A tryptophan at the end of a helix marked this site on a winged helix-turn-helix domain-containing protein from Thermoplasmata. The binder was an antibody Fv, and both of its chains met that indole ring. Every structure and effect described here was computed, not measured, with effects resting on how a structure prediction rated the interface.

Target: MDVSRMFGESAGKVWNYLMERGPSSERKLRRKTKLEEREFFGAVGWLAREDKIAKERNIYMIGKTNLTWEIGSRAGKVWKALSIWGELSEDELSNLLDMERREVLSALGWLAREDKVEFVNNRWRLKEIIE

Starting Fv: VH: QVQLVQSGAEVKKPGSSVKVSCKASGGISRRDAINWVRQAPGQGLEWMGGINIYEGVTNYAQKFQGRVTITADKSTSTAYMELSSLRSEDTAVYYCARKTSSGSSSNYAMGVWGQGTTVTVSS VL: QSVLTQPPSASGTPGQRVTISCSGSSSNIGALPVNWYQQLPGTAPKLLIYDNNKRPSGVPDRFSGSKSGTSASLAISGLQSEDEADYYCAALLLSLGERVFGGGIKLTVL

Modelled complex:
């Protein structure tokens, strides 16, 4: 599965809704964009990496991100785990890092926007570097 | 096919250090770590730590933290394990291992093993 | 005191089915995949089962793995003399992020 399609297209749907309708709750965004949990939280991480989304008390809005510490630091932990252990499912990452699934998904969305990860056979891994 | 070739046997005195090498022929990818596992005579397997050669990221077993140093040379696809302050209990065969290159194994599975390096610590 | 507990030995006769056990906890076998290694005398370990129940290429289908709760099992059907070896279960110890092995079990073929 192509992570740009999975998270990048979903990020576009979240972005467009917030542009058109303004600040919105997670529940409203998921309902109106029809995104499943993976797609939605991956999209949040992707947009946060692009510096395009902010969050206050479960309300998402367009703006410079305030999620760099939260999602970016978790992305660093996920990256380290993948570099040490190879490839991991979302549940394995959640258990290994003591992170909620939604936190893992946003961290993966952040890494996917950086073009650092790929998703194969229900597991996440680092992309090879092409020199 | 990827193979792991280790340096030769060592005889060491207590209090000294030993450094064992593990060369990955056929290269190694960014996704793979080289793991170090030891086995004392008549005893079981014991994981010591690992390194992602490409990224330089290490992870150590708590038991060996402070005594083991794992390093790598990316240009030669070689990992090194150095164990300091040797005692007779450190007499063991030291293996390096990694996951199978085909990408069909779990992240904890070590499908490719080196031949082992015997380290004997005696006075 | 291995975190993963295996009986120290087992035996069987050629043609029998033998089951080798491995007991852990919710922080390892209960949460994460189990691997099995075979070690013939004088050789490096060999991956026998990965991801609880999958066989690498070249491993005969008479070897099978399973997991239930915090316990794992390796079954060997049609036991052969060359199956005489040490067998180790392995998992990740969640609390430390370390690989752990069971104490090993020596299988004797009578």
């Amino acid at each position: 599965m192509d992570v740009s399609r999975m998270f990048g297209e979903s990020a576009g749907k979240v972005w467009n809704y917030l542009m058109e309708r303004g600040p919105s709750s997670e529940r409203k965004l998921r309902r109106k964009t029809k995104l499943e949990e993976r797609e939605f939280f991956g999209a949040v991480g992707w947009l946060a990496r692009e510096d395009k989304i902010a969050k206050e008390r479960n309300i998402y809005m367009i703006g410079k991100t305030n999620l760099t510490w939260e999602i970016g630091s978790r992305a660093g932990k996920v990256w380290k785990a993948l570099s040490i252990w190879g490839e991991l499912s979302e549940d394995e990452l959640s258990n290994l890092l003591d992170m909620e699934r939604r936190e893992v998904l946003s961290a993966l969305g952040w890494l996917a926007r950086e073009d650092k990860v790929e998703f194969v056979n229900n597991r996440w891994r680092l992309k090879e570097i092409i020199e | 096919q990827v193979q792991l070739v280790q340096s030769g046997a060592e005889v060491k005195k207590p209090g000294s250090s030993v450094k064992v090498s593990c060369k990955a022929s056929g290269g190694i990818s960014r996704r793979d770590a080289i793991n170090w596992v030891r086995q004392a005579p008549g005893q079981g397997l014991e994981w010591m730590g690992g390194i992602n050669i490409y990224e330089g990221v290490t992870n150590y077993a708590q038991k060996f933290q402070g005594r083991v140093t794992i390093t790598a040379d990316k240009s030669t696809s070689t990992a090194y394990m150095e164990l300091s302050s040797l005692r007779s209990e450190d007499t063991a065969v030291y293996y390096c291992a990694r996951k199978t290159s085909s990408g069909s194994s779990s992240n904890y599975a070590m499908g490719v093993w080196g031949q082992g390096t015997t380290v004997t610590v005696s006075s | 005191q291995s975190v993963l507990t295996q009986p120290p030995s087992a035996s069987g006769t050629p043609g029998q089915r033998v089951t080798i056990s491995c007991s852990g906890s919710s922080s390892n076998i209960g949460a994460l995949p189990v691997n099995w290694y075979q070690q013939l005398p004088g050789t490096a370990p060999k991956l026998l089962i990965y991801d609880n129940n999958k066989r690498p290429s070249g491993v005969p289908d008479r070897f099978s793995g399973s997991k239930s709760g915090t316990s794992a099992s390796l079954a060997i059907s049609g036991l052969q003399s060359e199956d005489e070896a040490d067998y180790y279960c392995a998992a990740l110890l969640l609390s430390l992020g370390e690989r752990v092995f069971g104490g090993g079990i020596k299988l004797t073929v009578l």

Numbering is sequential along each chain, and binder residues carry a VH or VL prefix. At the start, the target's tryptophan, W85, lay against VH W47, VH N107, VH Y108, VL L92 and VL R99. CDR-H2 covered target W79 to I84, CDR-H1 reached the target's C-terminal stretch, and the VL loops met target E92, N95 and L96. Each design was compared with the best one up to that point, called the parent sequence.

## Design 1: VH S29K/N107E

VH S29 in CDR-H1 grazed target E128, while VH N107 in CDR-H3 lay along target W85 to L88 and hydrogen-bonded to the E87 backbone. The S29K/N107E variant was predicted to bind less strongly and was dropped. No reliable pose emerged. A glutamate near target E87 may have been repelled, but neither mutation was tested alone.

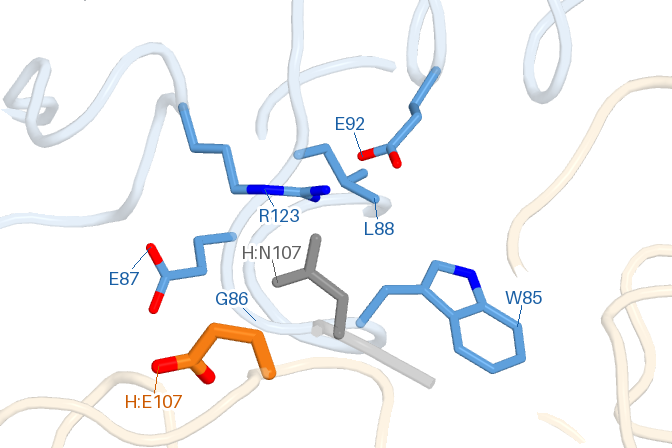
VH N107E overlaid on the parent pose near target W85 to L88, with the old side chain gray, the new one orange and target residues blue. Each close-up shows one of several predicted models, with close polar atoms joined by dashes; the description keeps to bonds found in a majority of the models.

## Design 2: VH S105K

VH S105 in CDR-H3 only brushed target E87. With S105K, predicted binding was flat against the parent sequence, which was retained. The lysine found no stable partner, so its charge apparently went unused. Elsewhere, VH A33 gained packing on target I84, while VH N107 lost it on target W85 and G86.

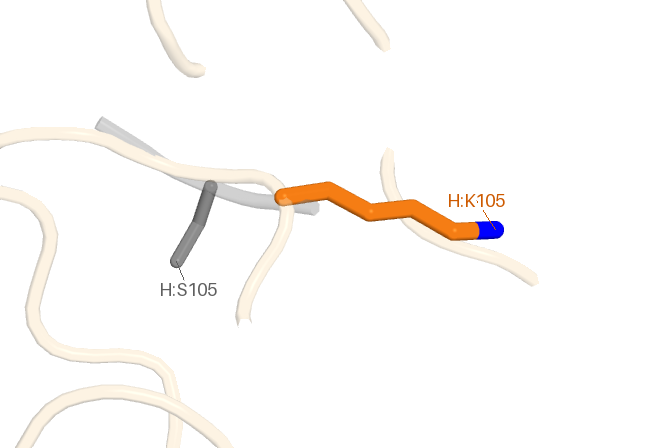
VH S105K, with the parent overlaid on the new pose and no target residue near enough to draw.

## Design 3: VH E55D

VH E55 in CDR-H2 rested against target W79. The modelled complex bearing E55D was likely no tighter or looser, and the mutation was not kept. Aspartate held that contact and hydrogen-bonded to target S83, and VH N107 bonded to target E92. Packing lost at target S83 and G86 may have offset those bonds.

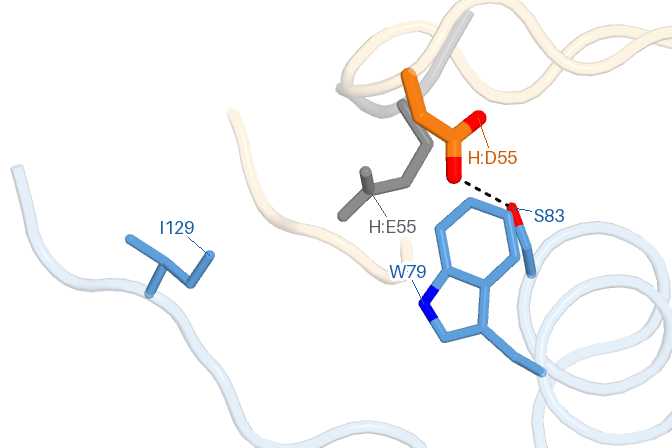
VH E55D beside target W79, S83 and I129.

## Design 4: VH Y108T/VL D51S

VH Y108 in CDR-H3 contacted target W85 and L88. VL D51 in CDR-L2 formed a salt bridge with target R123 but sat near the like-charged E92. The Y108T/D51S variant was predicted to bind about as strongly, leaving the parent sequence in place. Threonine only skimmed the tyrosine's partners, serine made no lasting contact, and VH N107 lost part of its hold. Relief of acidic repulsion may have compensated, or these contacts contributed little.

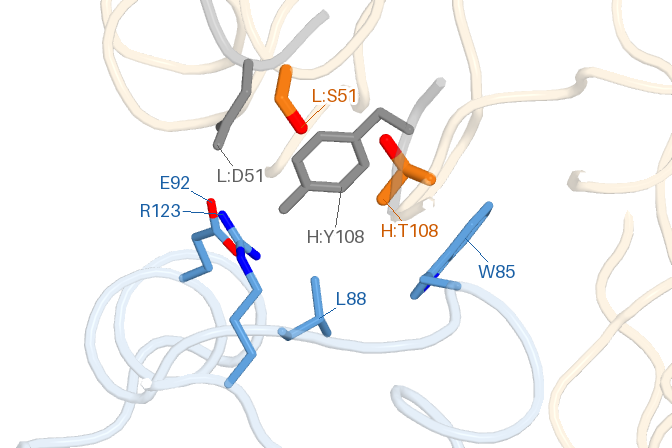
VH Y108T/VL D51S with target W85, L88, E92 and R123.

## Design 5: VH E55I

This mutation put a branched hydrocarbon in place of the VH glutamate lying on target W79. Computed binding stayed level, and E55I was set aside. Isoleucine leaned on the same ring, suggesting that the contact did not depend on charge.

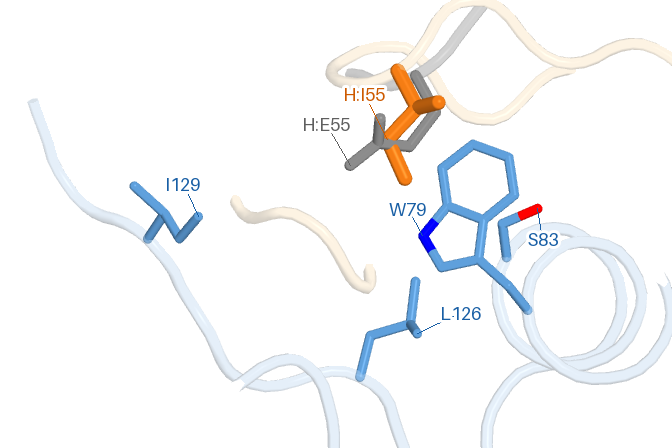
VH E55I near target W79, S83, L126 and I129.

## Design 6: VH N107Y

VH N107 followed target W85 to L88 and bonded to the backbone there. With N107Y, the complex was expected to be about as tight, so the parent sequence stood. Tyrosine touched only target G86 and E87 and made no hydrogen bond, which implied that the bond was dispensable.

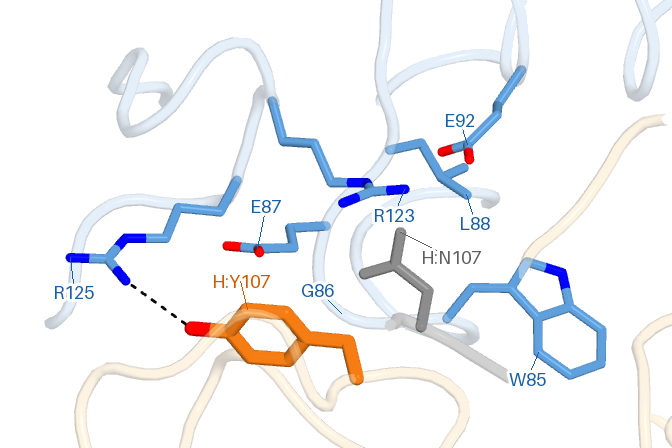
VH N107Y beside target W85, G86, E87 and L88.

## Design 7: VL L92F

VL L92 in CDR-L3 touched both target W85 and L96. The L92F variant was predicted to match the parent sequence and was not adopted. Phenylalanine kept both partners. New VH packing around target S83 and I84 perhaps balanced the VL contacts lost at target E92 and R123.

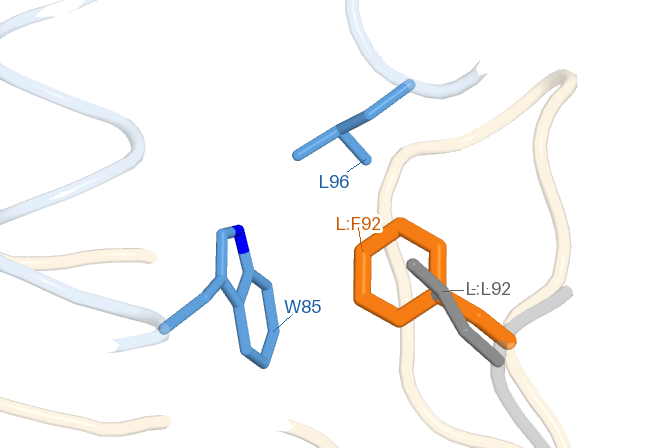
VL L92F with target W85 and L96.

## Design 8: VH R30Y/Y54I

VH R30 in CDR-H1 lay across target L126 and I129, and VH Y54 in CDR-H2 also met I129. With R30Y/Y54I, predicted binding fell, and the pair was discarded. The variant could not be placed with confidence. It may have lost its grip on the target's C-terminal stretch, though either mutation could have been responsible.

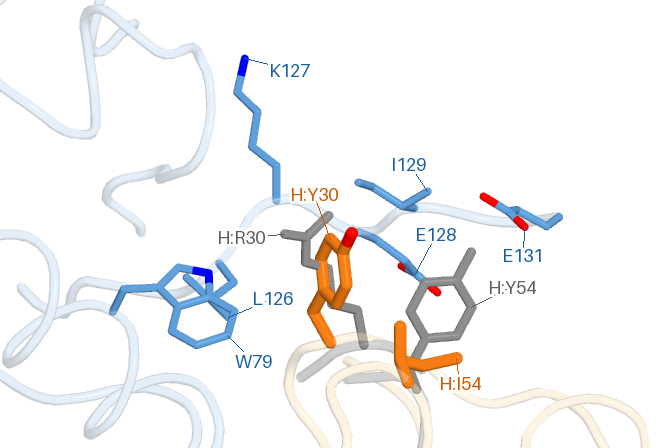
VH R30Y/Y54I near target W79 and L126 to I129.

## Design 9: VL R99L

VL R99 in CDR-L3 pressed against target W85. The modelled complex bearing R99L was likely tighter, and this design became the parent sequence. Leucine kept the contact, probably suiting the largely hydrophobic surroundings of the indole better than a charge that is costly to shield from water. VH N107 also shifted, leaving target E87 and hydrogen-bonding to the backbone of target I84 and W85.

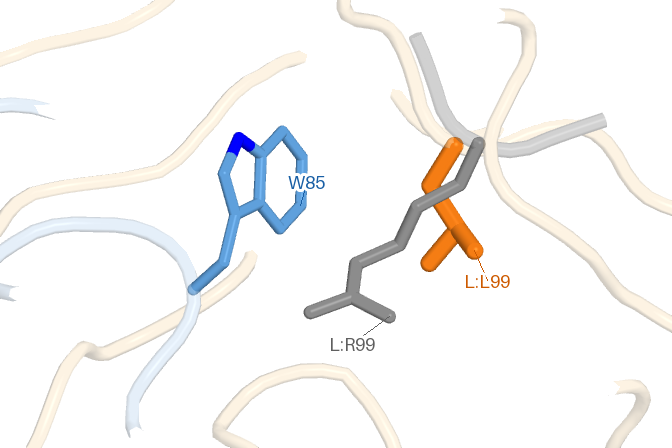
VL R99L against target W85.

## Design 10: VL L94S

VL L94 in CDR-L3 sat on target N95 and L96. The L94S variant was predicted to bind more strongly and was carried forward with R99L. Serine hardly reached either residue, but VL L32 and VL L92 now packed against target L96. Removing bulk may have let these neighbours settle onto the helix.

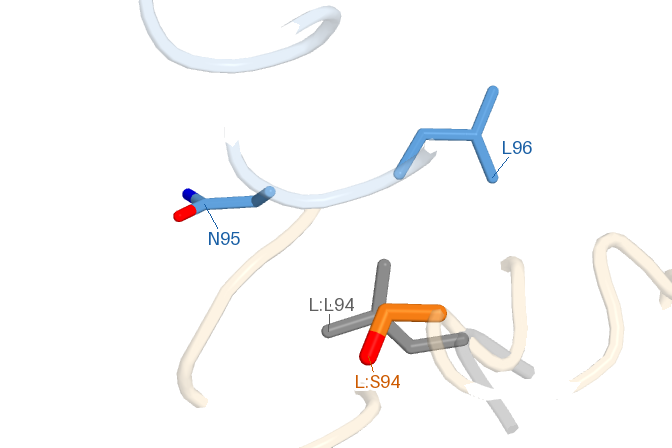
VL L94S beside target N95 and L96.

## Design 11: VL L32F/L93D

VL L32 in CDR-L1 contacted target E92 and L96, while VL L93 in CDR-L3 only grazed L96. With L32F/L93D, computed binding rose, and both mutations joined the parent sequence. Each new side chain kept its predecessor's partners. VL S94 gained packing on target N95, while VL A31 lost its hydrogen bond to that residue and VL L92 came off target L96. The broader ring may have covered the helix better, but the contacts did not clearly explain the gain, and neither mutation could be credited alone.

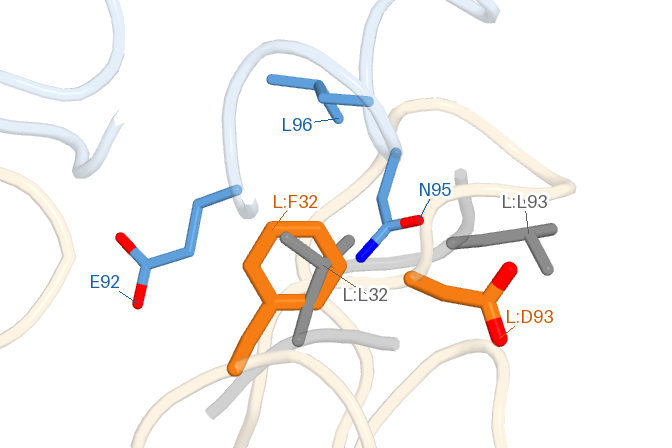
VL L32F/L93D with target E92, N95 and L96.

## Design 12: VH Y54G

VH Y54, initially against target I129, had no persistent contact in the current parent sequence. The complex bearing Y54G was predicted to be about as tight, and the mutation was left out. Glycine made no steady contact either, and VH R31 lost a hydrogen bond to the target L126 backbone. The ring appeared unnecessary in this background.

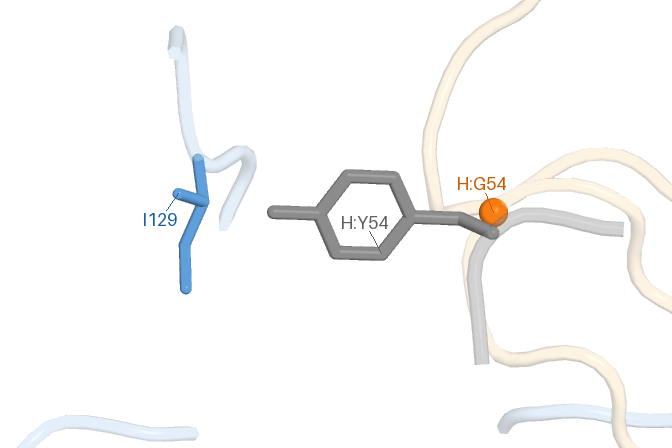
VH Y54G near target I129.

## Design 13: VH E55M/Y108I

VH E55 touched target W79, and VH Y108 touched target W85. The E55M/Y108I variant was expected to bind about as strongly and was not taken forward. Each replacement met the same tryptophan as before, suggesting that nonpolar surface of several shapes could serve.

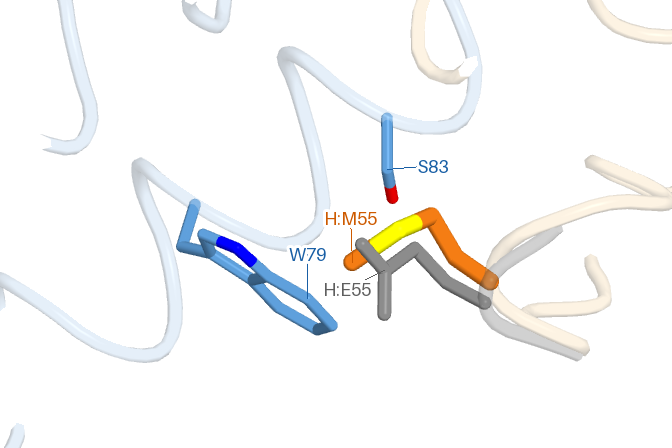
VH E55M beside target W79 and S83.

## Design 14: VH N107F

VH N107 now lay along target I84 to G86, bonding to the backbone of I84 and W85. With N107F, predicted binding was essentially unchanged, and the parent sequence stayed. Phenylalanine lost the bond to target I84 but extended the packing to S83, perhaps an even trade. The bond to target W85 survived, as it joined two backbones and needed no particular side chain.

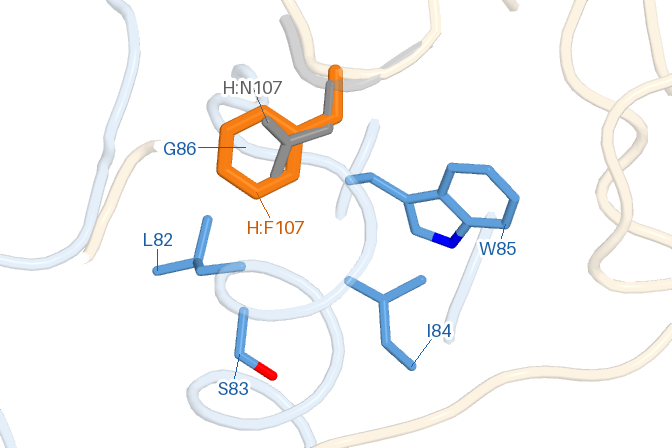
VH N107F along target L82 to G86.

## The resulting Fv

The best design was design 11, carrying VL L32F/L93D/L94S/R99L with VH unchanged. It was predicted to bind far more strongly than the start, and its interface was modelled with confidence.

Final Fv: VH: QVQLVQSGAEVKKPGSSVKVSCKASGGISRRDAINWVRQAPGQGLEWMGGINIYEGVTNYAQKFQGRVTITADKSTSTAYMELSSLRSEDTAVYYCARKTSSGSSSNYAMGVWGQGTTVTVSS VL: QSVLTQPPSASGTPGQRVTISCSGSSSNIGAFPVNWYQQLPGTAPKLLIYDNNKRPSGVPDRFSGSKSGTSASLAISGLQSEDEADYYCAALDSSLGELVFGGGIKLTVL

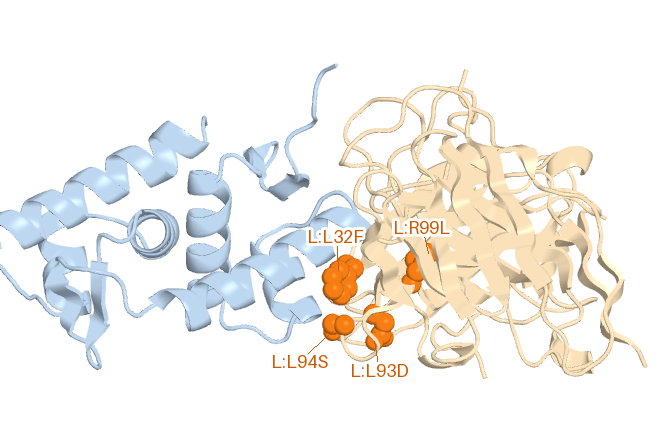
The whole final complex, with the target pale blue, the binder pale orange and side chains that differ from the start as orange spheres.

## What the predictions favored

The predictions favored a hydrophobic surround for target W85, with leucine rather than arginine at VL 99 alongside VL L92, VH W47 and VH Y108. Against the target helix bearing E92, N95 and L96, they preferred a small serine at VL 94, together with the pair VL F32 and VL D93.

VH supplied the rest of the modelled interface. VH N52 hydrogen-bonded to the target S83 backbone, VH V57 and VH N59 covered target I84, and VH R31 formed salt bridges with target E118 and E128, though none of these positions was varied. VH 55 accepted acidic or hydrophobic side chains and VH 107 accepted aromatics, all without predicted gain. The combinations to avoid were VH S29K/N107E and VH R30Y/Y54I. Both altered CDR-H1, so the cautious reading was to preserve that loop and keep acidic side chains away from target E87.